Antibody substitutions against a Burkholderiales toxin-domain protein: questions and answers

The target is a restriction endonuclease fold toxin 5 domain-containing protein from Burkholderiales; the sequence shown may be one domain of it.

Target sequence: MSEEARAYQARVSGFPPGAEWNYAGVDFDGFRSSECLLLEAKARYDQFFDEFDVPEDWWKGDQPLMAEANRQSLAAQPMPPTQLHWYFMQPVSYSYFSRIFAAMRLPIQTYYYP

Starting antibody, each chain numbered sequentially from its first residue: VH: QVQLVQSGAEVKKPGESVKVSCKASGYTFEYRSLHWVRQAPGQGLEWMGWINPEDGKIQYNEKFKGRVTITADKSTSTAYMELSSLRSEDTAVYYCARLGVLGTYWGQGTTVTVSS VL: DIQMTQSPSSLSASVGDRVTITCKASQNNNKKRAWYQQKPGKAPKLLISSASILQSGVPSRFSGSGSGTDFTLTISSLQPEDFATYFCQQYYNKRITFGQGTKVEIK

Co-folded model of the target and the binder:
Amino acid sequence: MSEEARAYQARVSGFPPGAEWNYAGVDFDGFRSSECLLLEAKARYDQFFDEFDVPEDWWKGDQPLMAEANRQSLAAQPMPPTQLHWYFMQPVSYSYFSRIFAAMRLPIQTYYYP
Amino acid sequence: QVQLVQSGAEVKKPGESVKVSCKASGYTFEYRSLHWVRQAPGQGLEWMGWINPEDGKIQYNEKFKGRVTITADKSTSTAYMELSSLRSEDTAVYYCARLGVLGTYWGQGTTVTVSS
Amino acid sequence: DIQMTQSPSSLSASVGDRVTITCKASQNNNKKRAWYQQKPGKAPKLLISSASILQSGVPSRFSGSGSGTDFTLTISSLQPEDFATYFCQQYYNKRITFGQGTKVEIK
Repeated sequence: MSEEARAYQARVSGFPPGAEWNYAGVDFDGFRSSECLLLEAKARYDQFFDEFDVPEDWWKGDQPLMAEANRQSLAAQPMPPTQLHWYFMQPVSYSYFSRIFAAMRLPIQTYYYP
Repeated sequence: QVQLVQSGAEVKKPGESVKVSCKASGYTFEYRSLHWVRQAPGQGLEWMGWINPEDGKIQYNEKFKGRVTITADKSTSTAYMELSSLRSEDTAVYYCARLGVLGTYWGQGTTVTVSS
Repeated sequence: DIQMTQSPSSLSASVGDRVTITCKASQNNNKKRAWYQQKPGKAPKLLISSASILQSGVPSRFSGSGSGTDFTLTISSLQPEDFATYFCQQYYNKRITFGQGTKVEIK
């Protein structure tokens, strides 16, 4: 994990850099108890998208990302009361994964937070 | 909101050059490649090339390589397309565009007329 | 380089008809395909991306599909506002290619 990714996670979560939250055996980038909120932060993912807004053919990191989203969605049950937010630092990856999460009906609220 | 505003119409003679500008607003200019596409009267769309303003990478359509120069100025959020050695068949509307499967944004178009 | 063949070059149809426009590409890359609508004097409008994903605000009568190197745009019930020229597009190896266009005229 890069220094920039670690810093973004800390900015989104309010946790010290590198700190995570384990919930039901699954790691999350943060947790806010007053909101029952589990959260995840994805920093600079637009570098894996080409000039036409699709993943580069050589990039295979979308599979682990989707697997993570599925694991977190399951671990965060029941919802309500639990909430799961994903924050994307960059707009192409935000738009791309938000559309997939919606199509798969994942219980994840997505945000563009640069 | 994303806007791409192009320079005005041009009338040129064969052998001259034309430089069309495209000023971007409503997004961070260097985070998206800009494409240039032209359309001759009554004809289809023809892709000319793209530039990535972040790193300056460029891809040209081979048809125009050697005659087209695409540049970008990050300080003014403006892309440029210069086409040299103009011919009458270069008469067209020239568009700058952000093209992508997540959405497209087009400039208003710049009419370039090449006549003797 | 990708070669794109779009057919037909034009067609006439009545309101309510099913209209199909076909493109054939030299390479199978359905994630990087799109369909555009263009009305006279206007810039093109993206209708469908990634072969079949309908863009926001595009009526559900528009659909896209593809098999191998062939991909299609279908208008299930043609409406008067669908009079336009339609272009397929493919992006491959950092290059964009447009089809020649199909002019749809309402009878």

Every structure and every binding outcome below is computed by a prediction model; no assay has measured any of them.

1. Q: Heavy-chain R32, in CDR-H1, packs on the target's V92. Light-chain Y91, in CDR-L3, packs on the target's D50 and F52 and hydrogen-bonds to E51. What happens to predicted binding if we go with heavy-chain R32→H and light-chain Y91→S?
A: Binding is predicted to get weaker, so the baseline stays as it is. The model gives no reliable placement for the mutant, so its new contacts can't be read. A likely factor is that serine is too small to replace the tyrosine's aromatic contact, though the two substitutions aren't separated.

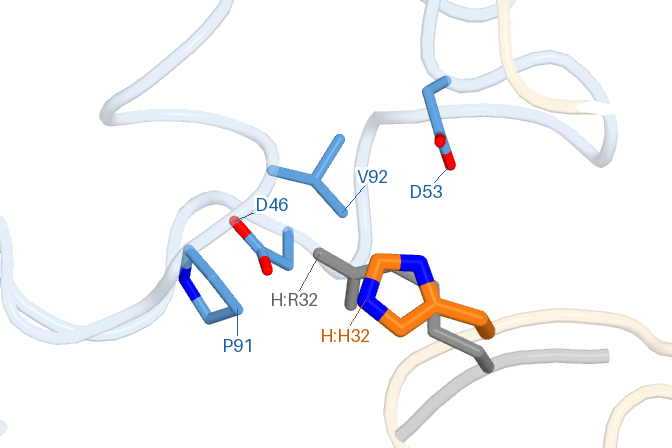
Heavy-chain R32→H, old side chain gray and new one orange, beside the target's D46, D53, P91 and V92 in blue. These views use one predicted model apiece and draw its polar contacts as dashes; the discussion ignores those that don't recur across predictions.

2. Q: Heavy-chain W50, in CDR-H2, packs on the target's E51, and heavy-chain L99, in CDR-H3, packs on the target's F52. Could you please describe how the mutant with heavy-chain W50→F and L99→Q is predicted to fare compared with the baseline?
A: It is predicted to fare far worse, and the baseline is kept. Again no trustworthy pose emerges. Glutamine is polar where leucine offered a greasy surface to the target's F52, which may contribute; the smaller ring at position 50 may matter too.

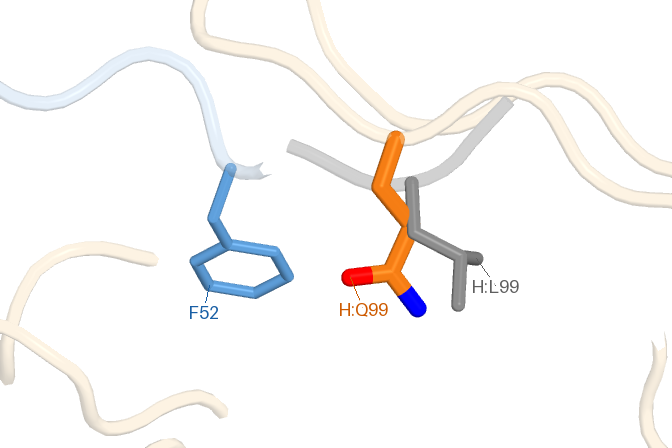
Heavy-chain L99→Q, with the mutant laid onto the earlier design's pose, near the target's F52.

3. Q: Heavy-chain S33, in CDR-H1, packs on the target's E51. Heavy-chain L102, in CDR-H3, packs on the target's D53, V92, S95, Y96 and R99. Does combining heavy-chain S33→N with L102→K make the binder–target association less stable?
A: Yes, the association is predicted to become less stable, and the baseline doesn't change. The mutant's contacts are too uncertain to describe. One plausible reason is that lysine brings a positive charge close to the target's R99, which is also positive.

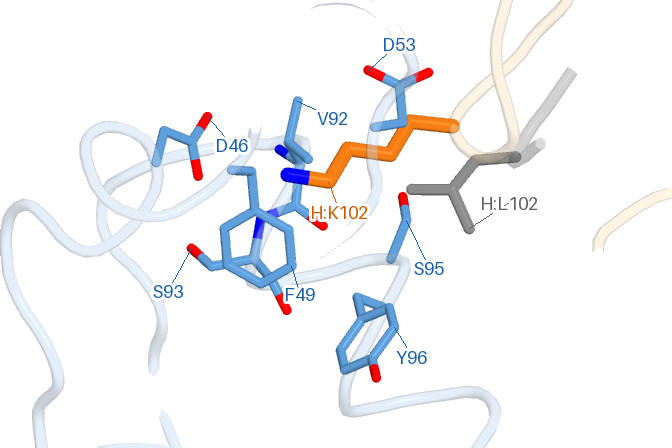
Heavy-chain L102→K, with the mutant laid onto the earlier design's pose, near target residues including D53, V92, S95 and Y96.

4. Q: Heavy-chain L99 packs on the target's F52. Its CDR-H3 neighbor V101 pairs backbone to backbone with F52, packs on F52, D53 and V54, and makes a backbone hydrogen bond to R99. Does the mutant with heavy-chain L99→V and V101→Y have better predicted affinity than the baseline?
A: No, poorer affinity is predicted, and neither substitution is carried forward. The model can't place this interface with confidence. Tyrosine is much bulkier than valine and may not fit so close to the target, but the shorter side chain at position 99 could also play a part.

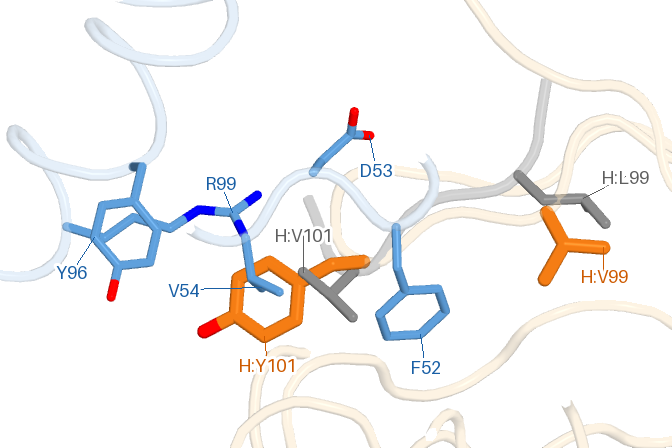
Heavy-chain L99→V and V101→Y beside the target's F52, D53, V54, Y96 and R99.

5. Q: Heavy-chain R32 packs on the target's V92, and heavy-chain W50 packs on the target's E51. What happens to predicted binding if we go with heavy-chain R32→Q and W50→S?
A: Binding is predicted to get weaker; the baseline stands. No dependable set of new contacts is available. Serine has far less surface than tryptophan, so lost packing at position 50 is a reasonable guess, with the share due to glutamine unknown.

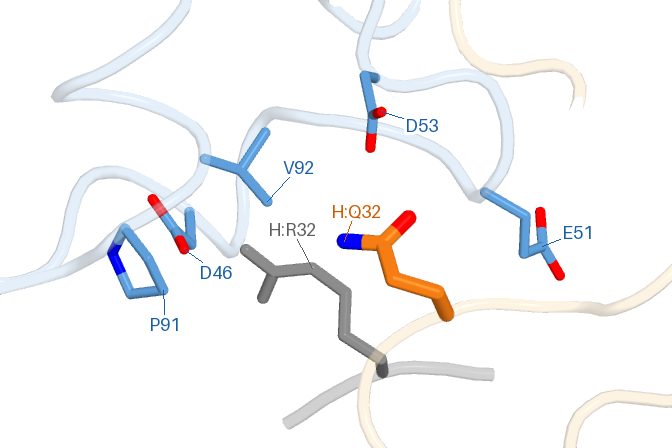
Heavy-chain R32→Q beside the target's D46, E51, D53, P91 and V92.

6. Q: Heavy-chain L99 packs on the target's F52. Light-chain K32, in CDR-L1, forms salt bridges with the target's D50 and D57 and packs on V54. Could you please describe how the mutant with heavy-chain L99→K and light-chain K32→H is predicted to fare compared with the baseline?
A: It is predicted to fare far worse, so the baseline is unchanged. The pose is unresolved. Histidine is usually mostly neutral, so it probably pairs less well with the two aspartates than lysine does; the charged lysine at position 99 may add to the loss.

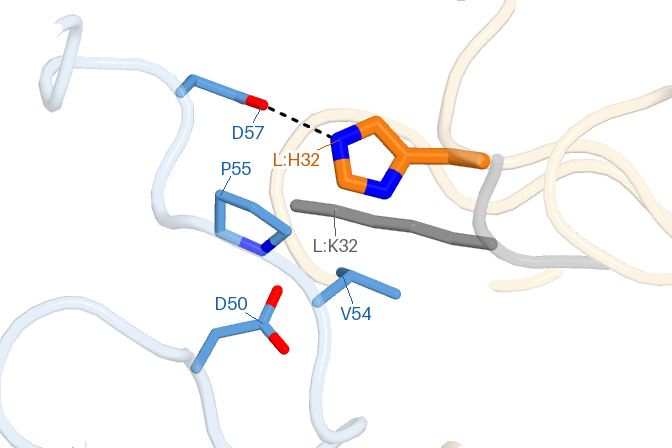
Light-chain K32→H beside the target's D50, V54, P55 and D57.

7. Q: Heavy-chain R32 packs on the target's V92, and heavy-chain S33 packs on the target's E51. Does combining heavy-chain R32→Y with S33→A make the binder–target association less stable?
A: No, the association is predicted to become more stable, and both substitutions join the baseline. Y32 packs on the target's P91 as well as V92, while A33 keeps its contact with E51. Heavy-chain Y31 now reaches P91, and light-chain Y91 adds packing on E51. In exchange, V101 loses its backbone hydrogen bond to R99, and V101 and L102 both lose contact with D53. Tyrosine's aromatic ring probably suits the nonpolar P91–V92 patch.

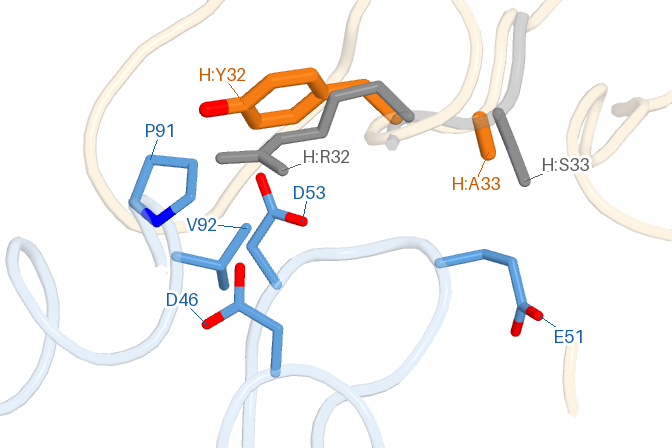
Heavy-chain R32→Y and S33→A beside the target's D46, E51, D53, P91 and V92.

8. Q: Heavy-chain A33 packs on the target's E51. Light-chain Y91 packs on the target's D50, E51 and F52 and hydrogen-bonds to E51. Does the mutant with heavy-chain A33→S and light-chain Y91→S have better predicted affinity than the baseline?
A: No, far poorer affinity is predicted, and the baseline is retained. The mutant has no well-defined pose. Loss of the tyrosine's ring is the likelier cause, since alanine and serine are close in size, but this pair doesn't prove it.

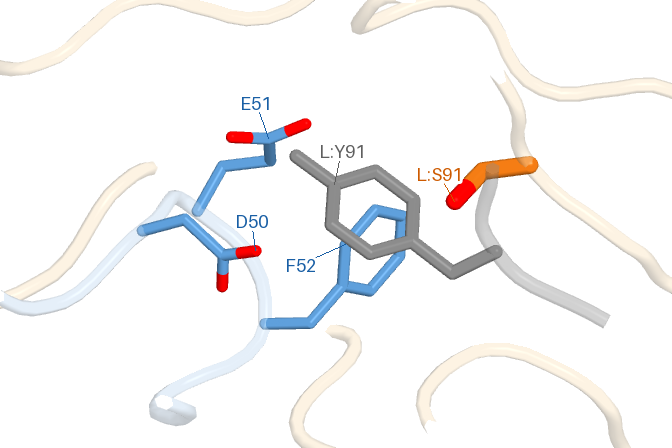
Light-chain Y91→S beside the target's D50, E51 and F52.

9. Q: Heavy-chain Y31, in CDR-H1, packs on the target's P91, and heavy-chain L102 packs on the target's S95, Y96 and R99. What happens to predicted binding if we go with heavy-chain Y31→I and L102→S?
A: Nothing much; it is predicted to be roughly unchanged, and the baseline stays. I31 still packs on P91. S102 gives up the three old contacts but packs on and hydrogen-bonds to the target's D53, which V101 also touches again. Light-chain Y91 loses its contacts with E51. These gains and losses may simply offset one another.

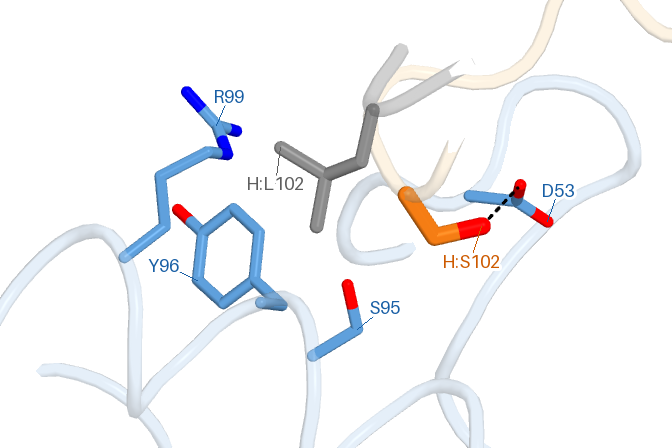
Heavy-chain L102→S beside the target's D53, S95, Y96 and R99.

10. Q: Heavy-chain D55, in CDR-H2, has no steady contact with the target, while heavy-chain L102 packs on the target's S95, Y96 and R99. Could you please describe how the mutant with heavy-chain D55→K and L102→F is predicted to fare compared with the baseline?
A: It is predicted to fare better, and both substitutions are carried forward. K55 forms salt bridges with the target's E51 and E56 and hydrogen-bonds to the backbone of F49. F102 packs on Y96 and R99, and heavy-chain N52 gains a hydrogen bond to E51. Swapping a negative side chain for a positive one near two glutamates probably helps, though F102 may share the credit.

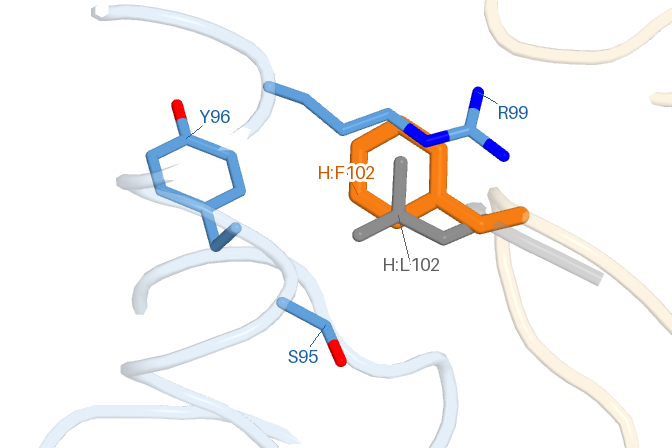
Heavy-chain L102→F beside the target's S95, Y96 and R99.

11. Q: Heavy-chain A33 packs on the target's E51, and heavy-chain G100, in CDR-H3, makes only marginal contact with the target's F52 and D53. Does combining heavy-chain A33→W with G100→T make the binder–target association less stable?
A: Yes, the association is predicted to become far less stable, and the baseline holds. The model doesn't commit to a pose. Tryptophan is much larger than alanine and may crowd the space by E51, although threonine at position 100 can't be excluded as a cause.

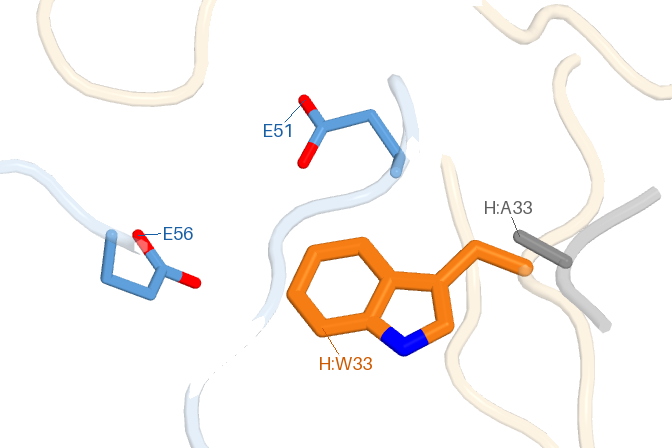
Heavy-chain A33→W beside the target's E51 and E56.

12. Q: Heavy-chain G100 only grazes the target's F52 and D53. Light-chain Y91 packs on the target's D50, E51 and F52 and hydrogen-bonds to E51. Does the mutant with heavy-chain G100→Y and light-chain Y91→P have better predicted affinity than the baseline?
A: No, poorer affinity is predicted, and the baseline is not updated. Y100 packs on D53, and heavy-chain Y32 gains contacts with D53 and S95. P91 of the light chain keeps only F52, while the hydrogen bond from N52 and the salt bridge from K55 to the target's E51 both disappear. The weakened hold on E51 probably outweighs the gains.

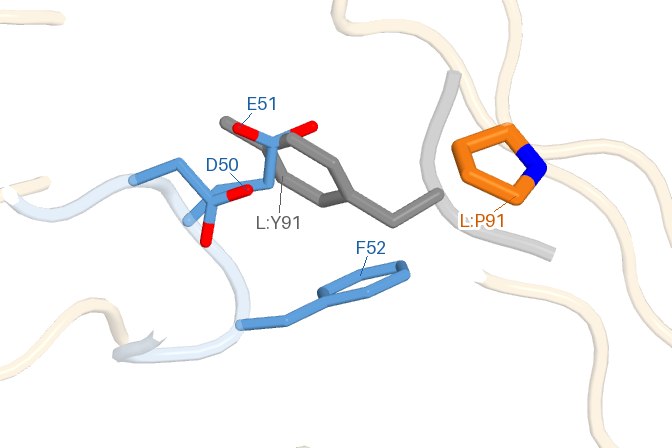
Light-chain Y91→P beside the target's D50, E51 and F52.

13. Q: Heavy-chain E54, in CDR-H2, brushes the target's R44 and Q90. Light-chain K32 forms salt bridges with the target's D50 and D57 and packs on V54. What happens to predicted binding if we go with heavy-chain E54→Y and light-chain K32→R?
A: It is predicted to improve by a large margin, and both substitutions enter the baseline. Y54 packs on the target's D46 and Q47 and hydrogen-bonds to Q90. R32 keeps both salt bridges and the V54 contact, then adds packing on F52 and a hydrogen bond to the backbone of P55. Heavy-chain Y31 also reaches D46 and Q90, and Y32 reaches D53. The added contacts on both chains plausibly explain the gain, but its split between them is unknown.

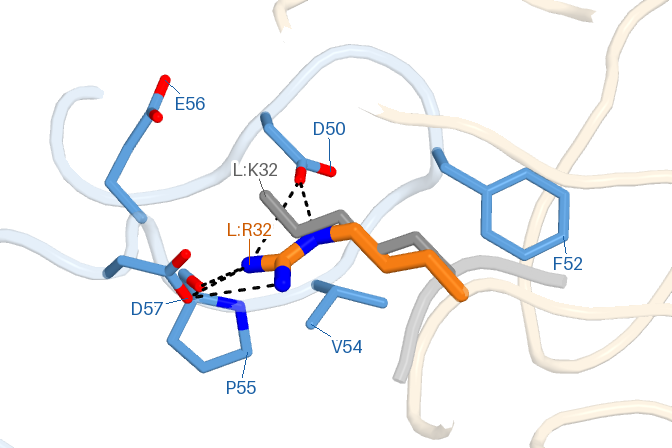
Light-chain K32→R beside the target's D50, F52, V54, P55, E56 and D57.

14. Q: Heavy-chain V101 pairs backbone to backbone with the target's F52 and packs on F52 and V54. Light-chain R95, in CDR-L3, has no steady target contact. Could you please describe how the mutant with heavy-chain V101→I and light-chain R95→S is predicted to fare compared with the baseline?
A: It is predicted to fare about equally, so the baseline stays put. I101 keeps every contact V101 had, and S95 touches nothing steadily, just like the arginine. Valine and isoleucine are similar nonpolar side chains, which fits the small effect.

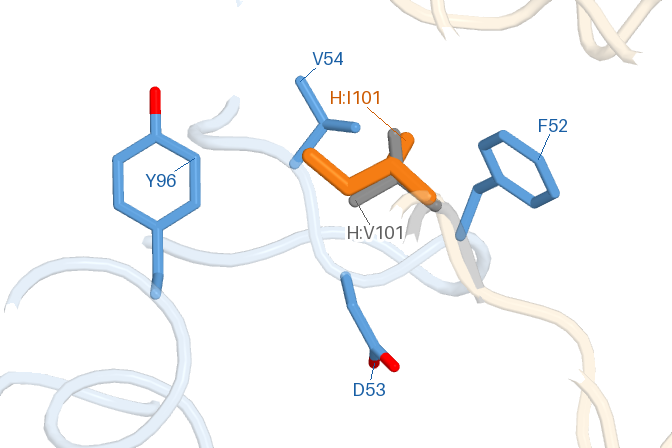
Heavy-chain V101→I beside the target's F52, D53, V54 and Y96.

15. Q: Light-chain K31, in CDR-L1, lies at the edge of contact with the target's V54, and light-chain R95 has no steady target contact. Does combining light-chain K31→R with R95→S make the binder–target association less stable?
A: No, stability is predicted to be about the same, and the baseline remains. R31 now packs on V54, but S95 still makes no steady contact. Position 31 keeps its positive charge, so a small effect isn't surprising.

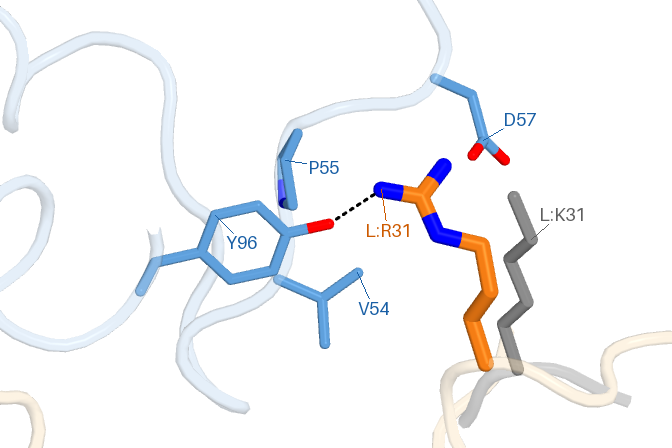
Light-chain K31→R beside the target's V54, P55, D57 and Y96.

16. Q: Heavy-chain F102 packs on the target's Y96 and R99. Light-chain Y91 packs on the target's D50, E51 and F52 and hydrogen-bonds to E51. Does the mutant with heavy-chain F102→R and light-chain Y91→K have better predicted affinity than the baseline?
A: No, far poorer affinity is predicted, and the baseline is kept. The whole pose shifts. K91 gains a salt bridge with E51, but R102 has no steady target contact, and N52 and K55 of the heavy chain lose their bonds to E51. Repulsion between R102 and the target's R99 is a likely contributor.

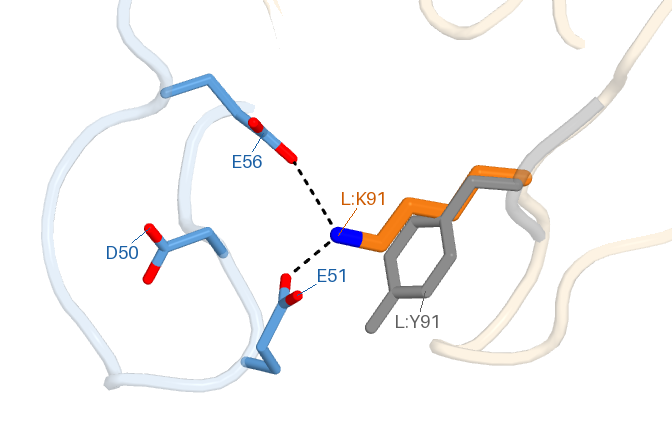
Light-chain Y91→K, with the old binder laid onto the new pose, beside the target's D50, E51 and E56.

17. Q: Heavy-chain A33 packs on the target's E51, and heavy-chain G100 barely meets the target's F52 and D53. What happens to predicted binding if we go with heavy-chain A33→R and G100→Y?
A: Binding is predicted to get much weaker, and the baseline is unaltered. R33 forms salt bridges with E51 and E56, and Y100 packs on D50 and E51, yet the binder shifts on the target. Heavy-chain Y31 leaves D46, Q90 and P91 for the target's E4. Two much larger side chains may force that shift, at a cost the new salt bridges don't repay.

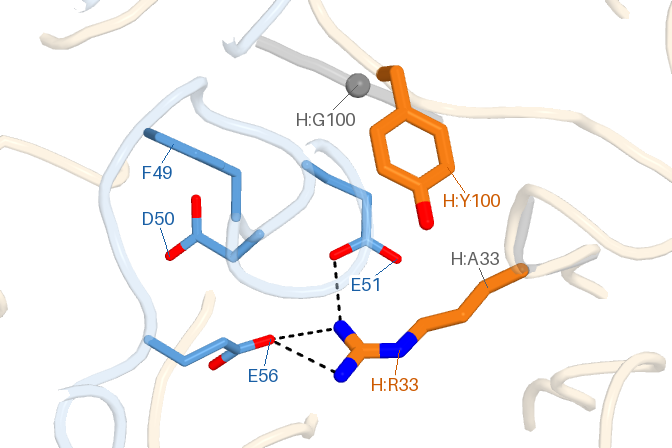
Heavy-chain A33→R and G100→Y, with the old binder laid onto the new pose, beside the target's F49, D50, E51 and E56.

18. Q: Heavy-chain Y32 packs on the target's D53, P91 and V92. Heavy-chain K55 packs on the target's Q47, forms salt bridges with E51 and E56, and hydrogen-bonds to the backbone of F49. Could you please describe how the mutant with heavy-chain Y32→M and K55→Y is predicted to fare compared with the baseline?
A: It is predicted to fare far worse, so neither substitution is adopted. M32 keeps P91 and V92, but Y55 keeps only Q47. Heavy-chain Y31 loses D46 and Q90, and N52 loses its hydrogen bond to E51. Tyrosine is uncharged and can't replace lysine's salt bridges, which probably hurts, though M32 may contribute.

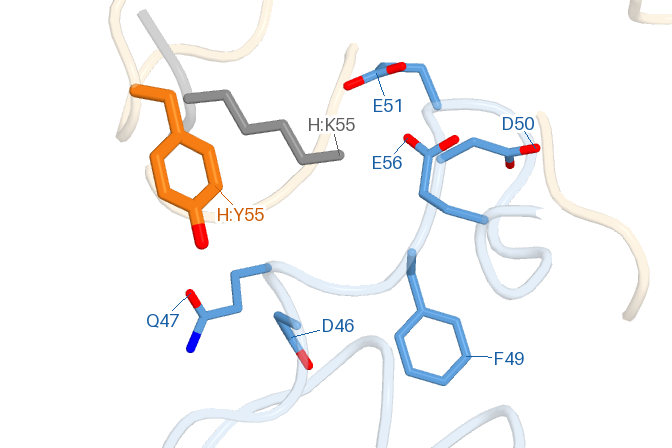
Heavy-chain K55→Y beside the target's D46, Q47, F49, D50, E51 and E56.

Q: Which design is the overall best?
A: It is the baseline set in the thirteenth trial, with heavy-chain R32→Y, S33→A, E54→Y, D55→K and L102→F, and light-chain K32→R. It is predicted to bind far better than the starting antibody.

Best design, heavy and light chains: VH: QVQLVQSGAEVKKPGESVKVSCKASGYTFEYYALHWVRQAPGQGLEWMGWINPYKGKIQYNEKFKGRVTITADKSTSTAYMELSSLRSEDTAVYYCARLGVFGTYWGQGTTVTVSS VL: DIQMTQSPSSLSASVGDRVTITCKASQNNNKRRAWYQQKPGKAPKLLISSASILQSGVPSRFSGSGSGTDFTLTISSLQPEDFATYFCQQYYNKRITFGQGTKVEIK

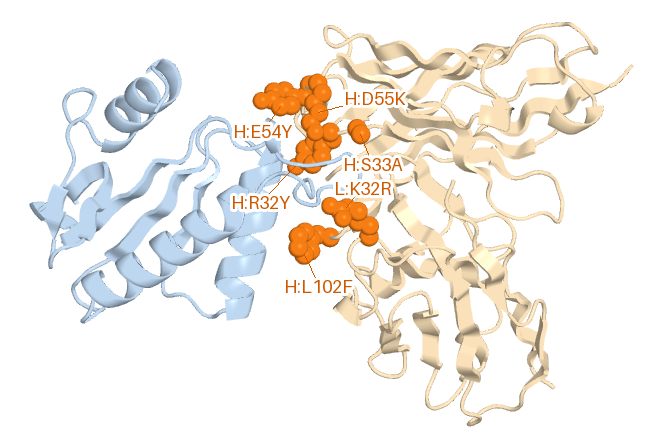
The whole final complex, with the target pale blue, the binder pale orange, and the side chains that differ from the start shown as orange spheres.

Q: What does this target want from a binder?
A: The predictions favor positive charge facing the target's acidic stretch, D50 to D57. Heavy-chain K55 and light-chain R32 supply it, and both mutants that put an uncharged or mostly neutral side chain there fare far worse. Charge alone isn't enough: arginine at heavy-chain 33 and lysine at light-chain 91 both gain salt bridges in mutants predicted to be far weaker.

Aromatic side chains are favored at heavy-chain 32, against P91 and V92, and at light-chain 91, where every replacement tried belongs to a weaker mutant. Tyrosine at heavy-chain 54 belongs to the largest single gain. Heavy-chain W50 and L99 also look best kept, since every mutant that changes either one is predicted to be weaker.

Heavy-chain 33 appears to need a small residue, and G100 is best left as glycine. Position 101 accepts isoleucine in place of valine, but tyrosine there appears in a weaker mutant. Position 102 suits phenylalanine and tolerates serine in one pairing; a positive charge there, near the target's R99, is best avoided. Light-chain 31 and 95 seem to matter little, at least for the substitutions tried. Because substitutions were tested in pairs, these position-by-position lessons remain inferences.